The target is Pcc1 from Cuniculiplasma, a small protein annotated as a transcription factor. The site considered here combines β-strand residues near its N-terminus with a helical surface of aliphatic, aromatic and acidic side chains.

Target sequence: MHIDLSLSGSKETIDTFLKCASPENDGFVIMERVESEKLTIKINNVKLSSIYSLTDEFLKIFEIVEKIFEDYS

The binder is a nanobody (VHH) with this starting sequence: EVQLVESGGGLVQAGGSLRLSCAASGSISDDSTMRWYRQAPGKQRELVASIRRGVMELYVDSVKGRFTISRDNAENTLYLQMNSLKPEDTAVYYCWDGPYGNPDVGYWGQGTQVTVSS

Residues are numbered sequentially along each chain, not by an antibody scheme. All structures and outcomes below are computed predictions, and none has been confirmed by experiment. Each trial mutates the current lead, the best design so far, and is judged against it. The first lead is the starting nanobody, which cannot be placed on the target with confidence.

## Trial 1: V105I+G106S

The CDR3 pair V105I+G106S is predicted to be damaging and is dropped. It enlarges an aliphatic side chain and replaces a flexible glycine with a small polar residue. Neither design has a reliable position on the target, so contacts cannot explain the difference.

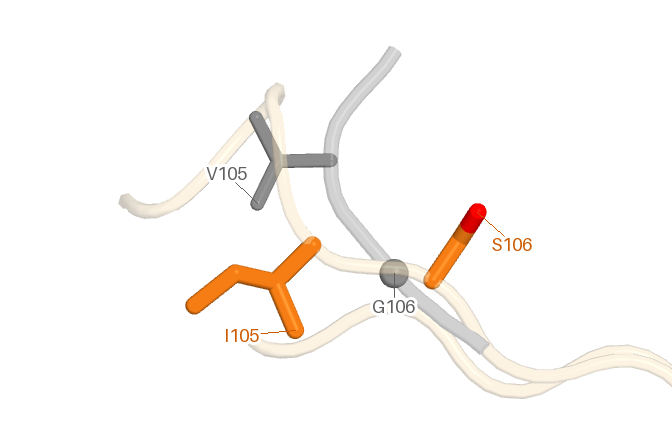
Binder mutations V105I+G106S, with old side chains in gray and new in orange; target residues, blue in these close-ups, are too distant to appear here. Only one of the repeated predictions is pictured each time, with dashes for its possible hydrogen bonds; the text counts only contacts that most of the models share.

## Trial 2: D30E+T33I+G106D

With D30E+T33I+G106D, the modelled interface deteriorates, and the starting design remains the lead. CDR1 receives a longer acid and loses a hydroxyl, while CDR3 gains a negative charge. The binding mode is still uncertain, and no one mutation can be blamed.

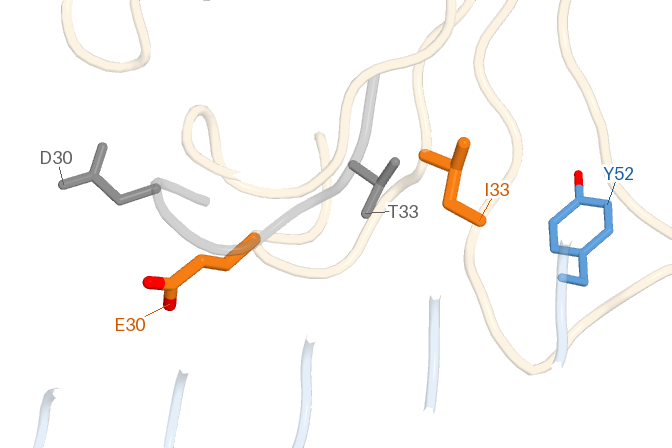
Binder mutations T33I and D30E, shown with target Y52.

## Trial 3: D31N+V55F

D31N+V55F is predicted to destabilize the complex and is not kept. It neutralizes an acid in CDR1 and adds an aromatic ring to CDR2, but the nanobody still finds no convincing orientation from which to read a cause.

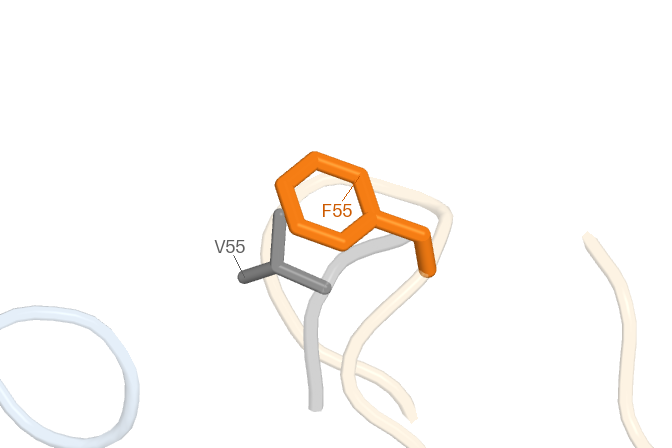
Binder mutation V55F, with the old binder laid onto the new pose and no target residue near enough to draw.

## Trial 4: R35W+D104E

R35W+D104E is predicted to be advantageous and becomes the current lead. The nanobody now takes up a defined position, with W35 of CDR1 lying against Y52 on the target's helical surface. Binder E104, in CDR3, makes no lasting contact.

Tryptophan offers a tyrosine a broad, rigid surface where arginine offers a flexible, charged one. That makes R35W the likelier contributor, although the two mutations are not tested separately.

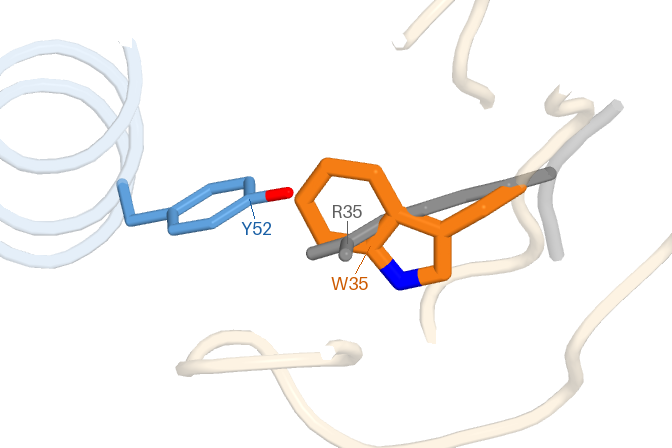
Binder mutation R35W, shown with target Y52.

## Trial 5: G101D

G101D, in CDR3, is predicted to be tolerated but brings no gain, so glycine stays. The glycine only grazes target Y52, and the aspartate has no steady partner. A close approach between two acids, binder D31 and target E63, also disappears without any net benefit.

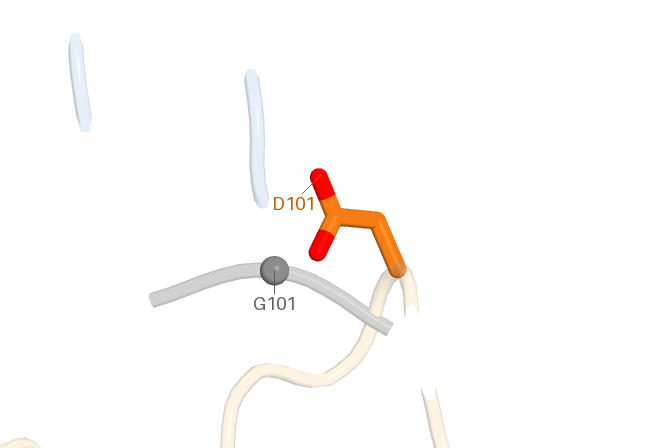
Binder mutation G101D, with the old binder superposed on the new pose and no target residue within drawing range.

## Trial 6: R52Y+L58E+Y100R

The modelled interface deteriorates sharply with R52Y+L58E+Y100R, and the lead is unchanged. In the lead, binder R52 rests on target L59, binder L58 covers target I3 and L5, and binder Y100 brushes target D56. The variant loses its defined position altogether.

Putting a carboxylate against two aliphatic strand residues is a plausible cause, since a charge is costly to remove from water. This trial alone cannot separate the three mutations.

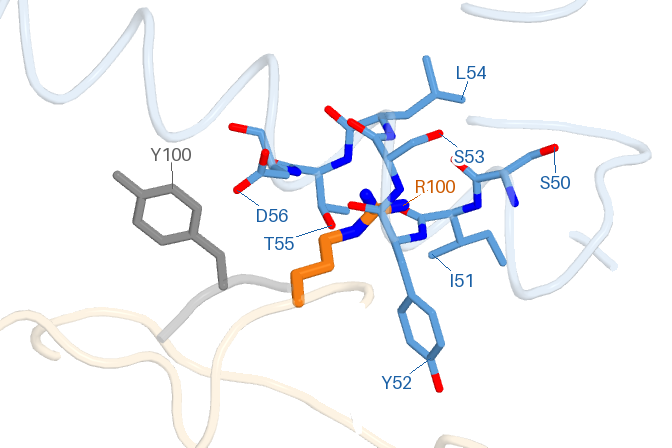
Binder mutation Y100R, with the variant laid onto the earlier design's pose beside target residues S50 to D56.

## Trial 7: R53Y+V55F+E57A

R53Y+V55F+E57A, all in CDR2, is predicted to be severely damaging and is discarded. In the lead, binder R53 forms a salt bridge with target E66. Binder V55 and E57 make backbone hydrogen bonds to target S8 and S6, respectively, and the valine also touches target F62.

The variant cannot be placed reliably. Removing a charge pair while altering two residues that pair with the target strand may together be too disruptive.

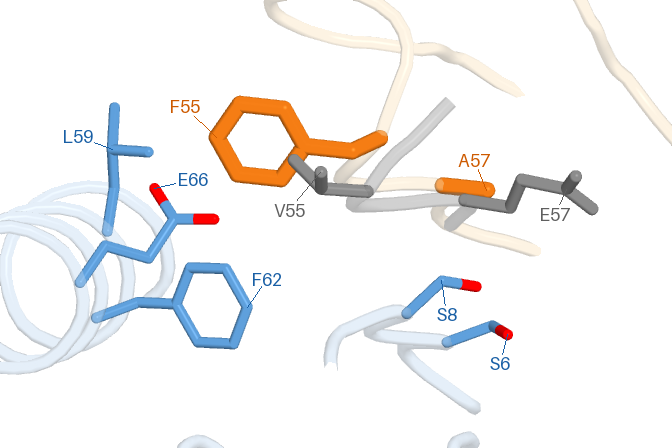
Binder mutations V55F and E57A, shown with target S6, S8, L59, F62 and E66.

## Trial 8: Y59R

Y59R is predicted to destabilize the complex, so the lead keeps its tyrosine. Either residue at this CDR2 position makes the backbone hydrogen bond to target D4, and the only loss is the like-charge approach of binder D31 to target E63. These contacts do not explain the result, though tyrosine's preference for β-structure may play a part.

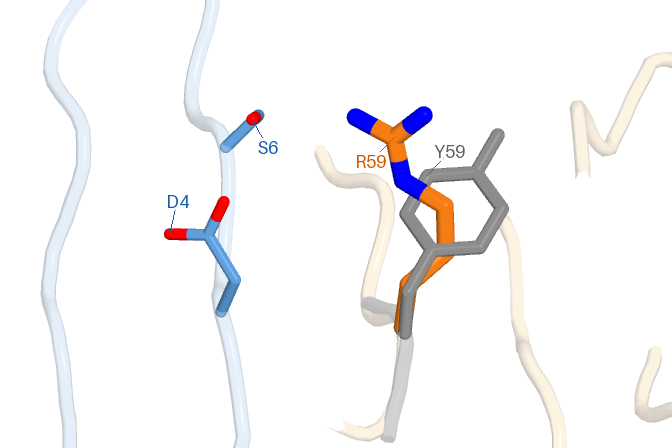
Binder mutation Y59R, shown with target D4 and S6.

## Trial 9: R52Y

With R52Y alone, the modelled interface improves greatly, and the variant becomes the current lead. The binder's arginine leans on target L59. The tyrosine keeps that contact, lies against target E63 as well, and forms a hydrogen bond to it.

A flat ring with a polar tip appears to suit this boundary between nonpolar and acidic surface better than a positive charge does. The loss in trial 6 therefore points to the mutations that accompany R52Y there.

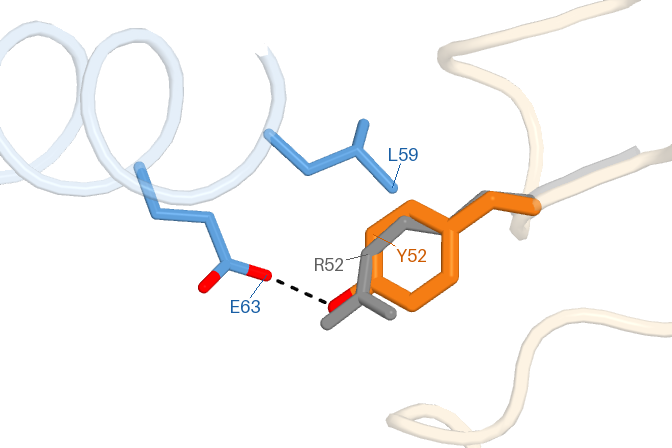
Binder mutation R52Y, shown with target L59 and E63.

## Trial 10: T33W+G54D+Y100R

T33W+G54D+Y100R is predicted to stabilize the complex, and all three mutations pass into the lead. Binder T33 scarcely reaches target L59, whereas W33 spans L5 on the target strand and T55 and L59 on the helix, and forms a hydrogen bond to the T55 backbone. Binder G54 has only a glancing contact with target S8, and neither D54 nor R100 engages the target steadily.

Neighbouring contacts shift too. Binder W35 gains target T55, binder M56 gains target F58, and binder Y52 exchanges target E63 for F62, while binder R53 loses a salt bridge to E63. Fuller nonpolar packing around W33 probably outweighs the lost polar contacts, although no variant isolates it.

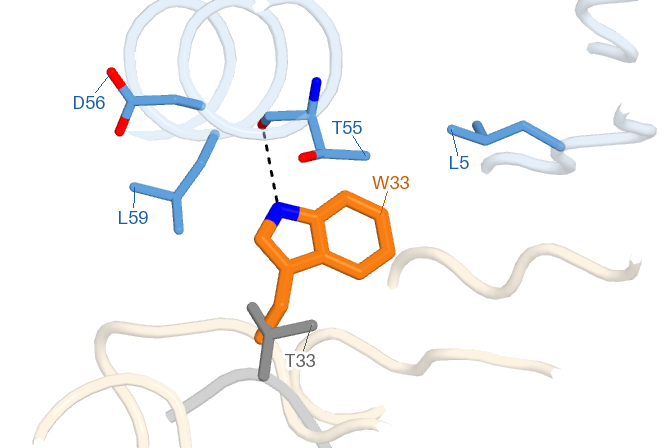
Binder mutation T33W, shown with target L5, T55, D56 and L59.

## Trial 11: S32V+M56F+E57L

S32V+M56F+E57L is predicted to be roughly neutral and is not adopted. Binder F56 keeps the methionine's contacts with target L5, L7 and F58 and adds L59 and F62. Binder L57 preserves the backbone bond to target S6, while V32 gives up the serine's faint contact with target L59.

Elsewhere, binder W33 loses its hydrogen bond, W35 leaves target T55, and binder Y52 leaves target F62. The gains at position 56 seem to be offset among its neighbours.

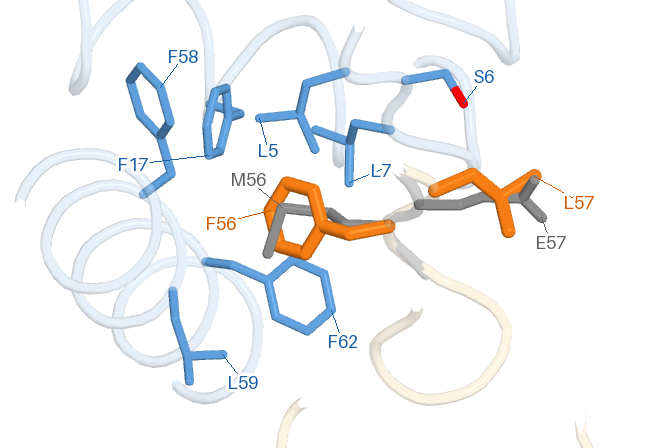
Binder mutations M56F and E57L, shown with target L5, S6, L7, F17, F58, L59 and F62.

## Trial 12: Y52E+R53F

Y52E+R53F is predicted to destabilize the complex strongly, and the lead stands. Binder E52 still reaches target L59 but not F62, and F53 has no steady contact to replace the salt bridge to target E66. Binder M56 trades target L5 and F58 for F62.

The pair adds an acid and removes a base near target E63 and E66, so unfavorable electrostatics probably compound the poorer packing.

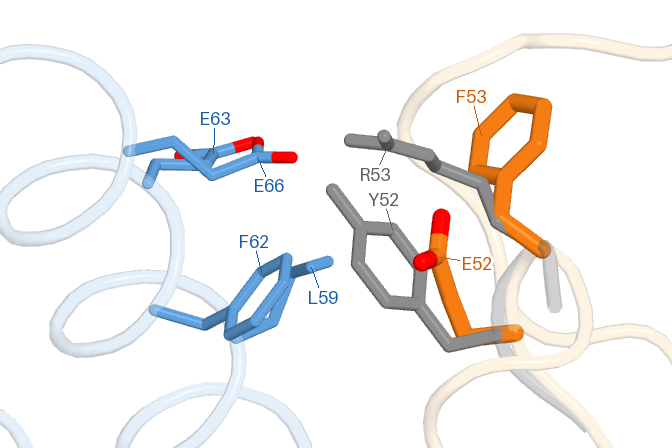
Binder mutations Y52E+R53F, shown with target L59, F62, E63 and E66.

## Trial 13: D31G+E57D+Y59I

The modelled interface deteriorates with D31G+E57D+Y59I, which is set aside. Locally, little is lost: binder position 31 still skims target L59, positions 57 and 59 keep their backbone bonds to target S6 and D4, and D57 adds another hydrogen bond to S6.

The cost may lie farther away, where binder W33 loses its hydrogen bond and M56 exchanges target L5 and F58 for F62. As in trial 8, replacement of binder Y59 accompanies a decline, though here it is one of three changes.

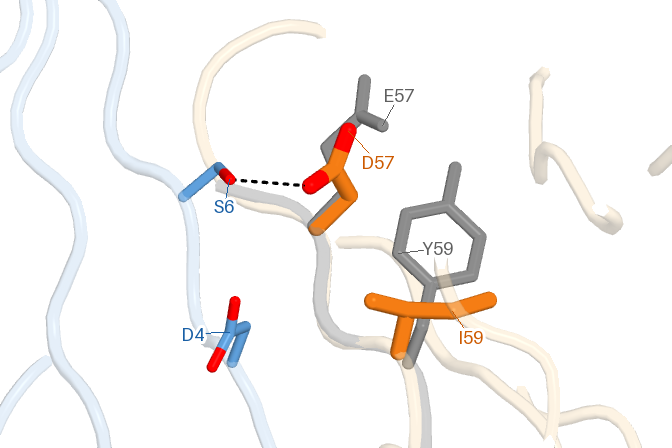
Binder mutations E57D and Y59I, shown with target D4 and S6.

## Trial 14: W33P+L58Y+E104L

W33P+L58Y+E104L is predicted to be highly damaging and is rejected. No dependable binding mode remains. Proline removes the indole that joins target L5, T55 and L59, and also constrains the CDR1 backbone. Tyrosine puts a larger ring where binder L58 meets target I3 and L5. Either change is a likelier cause than the loss of binder E104, which has no stable contact.

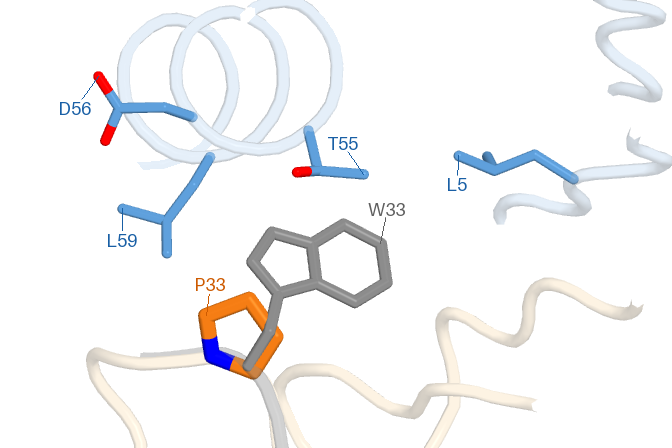
Binder mutation W33P, with the variant laid onto the earlier design's pose beside target L5, T55, D56 and L59.

## Trial 15: V55L

V55L is predicted to destabilize the complex markedly, so valine is retained. Leucine keeps both the backbone bond to target S8 and the contact with target F62. The only contact lost is between binder M56 and target F58, which hardly explains so large an effect. One possibility is that β-branched valine better supports the extended backbone that positions its neighbour.

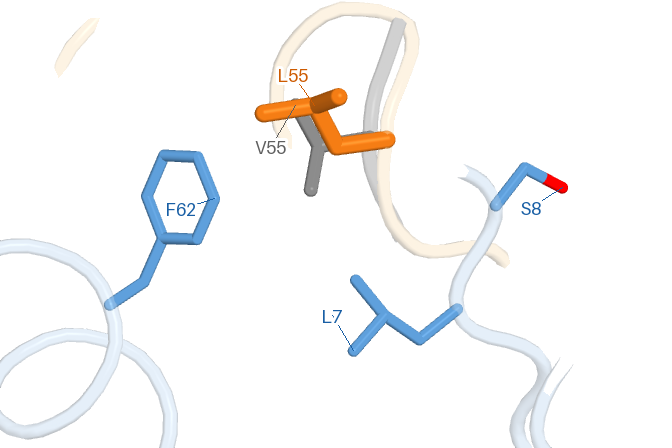
Binder mutation V55L, shown with target L7, S8 and F62.

## Trial 16: S32N+E57Q+L58Y

With S32N+E57Q+L58Y, the modelled interface deteriorates severely, and the lead is kept. The variant's placement becomes uncertain. In the lead, binder S32 is marginal to target L59 and E57 holds target S6 through the backbone, and both positions accept substitutions in trial 11. Suspicion therefore falls on L58Y, whose ring may not fit against target I3 and L5.

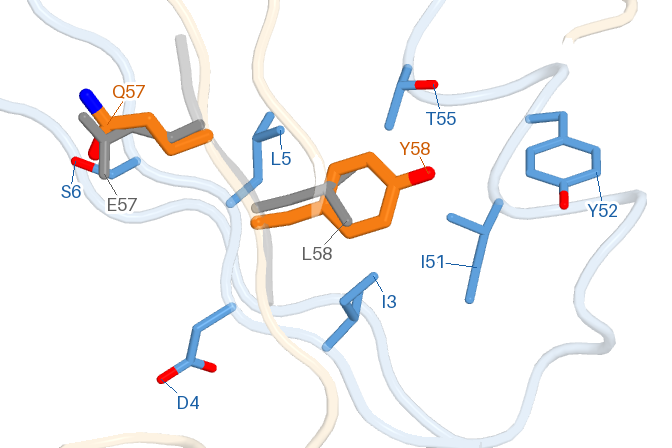
Binder mutations L58Y and E57Q, shown with target I3 to S6, I51, Y52 and T55.

## Trial 17: Y52R+L58Y+N102E

Y52R+L58Y+N102E is predicted to be very damaging and is not carried forward. Again the nanobody has no trustworthy position. Y52R reverses the gain of trial 9 by removing the ring that lies on target L59 and F62, and L58Y replaces the leucine on target I3 and L5. Both may contribute, while binder N102, only lightly touching target Y52, seems less important.

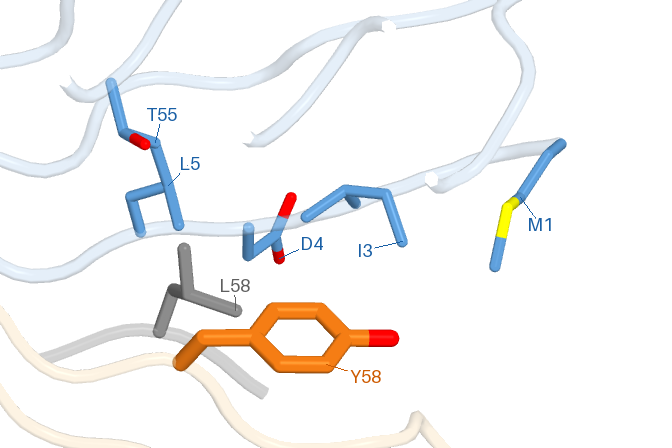
Binder mutation L58Y, shown with target M1, I3, D4, L5 and T55.

## Trial 18: M56Q

M56Q is predicted to destabilize the complex greatly, and methionine stays. Binder M56 nestles among target L5, L7 and F58, and with glutamine the defined binding mode is lost. The two side chains are similar in length, which suggests that polarity is the problem: an amide would shed its water for a pocket with few hydrogen-bond partners. The tolerance of phenylalanine in trial 11 agrees with this reading.

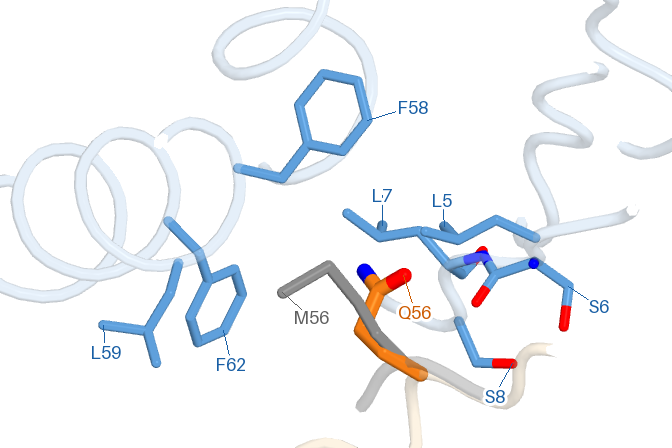
Binder mutation M56Q, with the variant laid onto the earlier design's pose beside target L5 to S8, F58, L59 and F62.

## Trial 19: V55F

V55F on its own is predicted to be damaging and leaves the lead unchanged. Phenylalanine keeps the backbone bond to target S8 and the contact with F62, and adds packing against target S8 and L59. Binder M56 also gains target L59 and F62.

However, binder W33 loses its hydrogen bond, W35 loses target T55, and binder Y52 loses target F62. Trial 11 absorbs the same losses, so they are at best a partial explanation. Since leucine also fares poorly here, valine's compact, β-branched shape may be what matters.

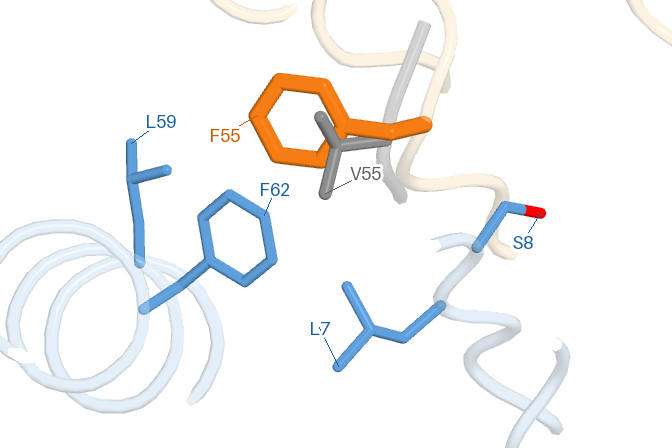
Binder mutation V55F, shown with target L7, S8, L59 and F62.

## What the predictions favor

The best design is the lead from trial 10, which carries T33W+R35W+R52Y+G54D+Y100R+D104E. Its interface is predicted with confidence and is greatly improved over the start.

Final sequence: EVQLVESGGGLVQAGGSLRLSCAASGSISDDSWMWWYRQAPGKQRELVASIYRDVMELYVDSVKGRFTISRDNAENTLYLQMNSLKPEDTAVYYCWDGPRGNPEVGYWGQGTQVTVSS

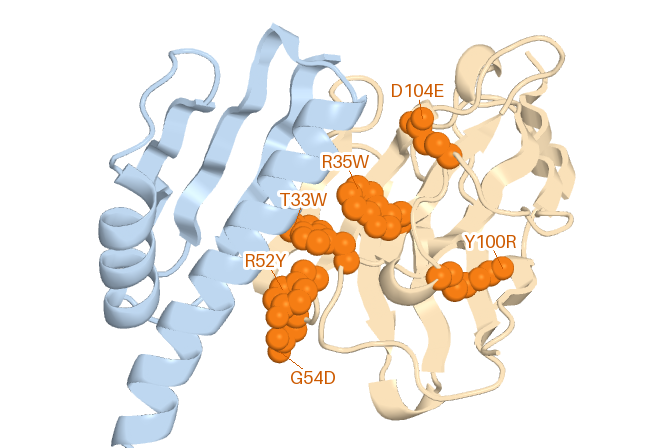
The whole final complex, with the target in pale blue, the binder in pale orange and side chains that differ from the start as orange spheres.

The predictions favor a binder that pairs with the target's N-terminal strand while covering the adjacent helix. Binder V55, E57, Y59 and D61 make backbone hydrogen bonds to target S8, S6, D4 and H2, respectively. Side chains matter even where these bonds survive: valine is preferred at 55 and tyrosine at 59, while 57 appears more permissive. Between them, binder position 56 needs a nonpolar side chain such as methionine, and 58 appears to favor leucine, although it is only varied alongside other positions.

On the helix, the favored binder residues are aromatic: W33 bridging to the strand, W35 against target Y52 and T55, and Y52 against target L59 and F62. Only the last of these gains is isolated by a single mutation. Binder R53 adds a salt bridge to target E66, and P103 rests on target Y52. The framework supplies further, untested contacts, with binder Y37 hydrogen-bonded to target Y52, L47 on target L48, V60 on target I3, and K64 paired with target D4 despite the nearby target K42.

The predictions disfavor a polar residue at binder position 56, leucine or phenylalanine at 55, and arginine at 52 or 59. Combined mutations also argue against glutamate or tyrosine at 58, proline at 33, and a more negative charge at 52 and 53. Added bulk is favored where it fills out the nonpolar surface between strand and helix while leaving the neighbouring aromatic contacts in place.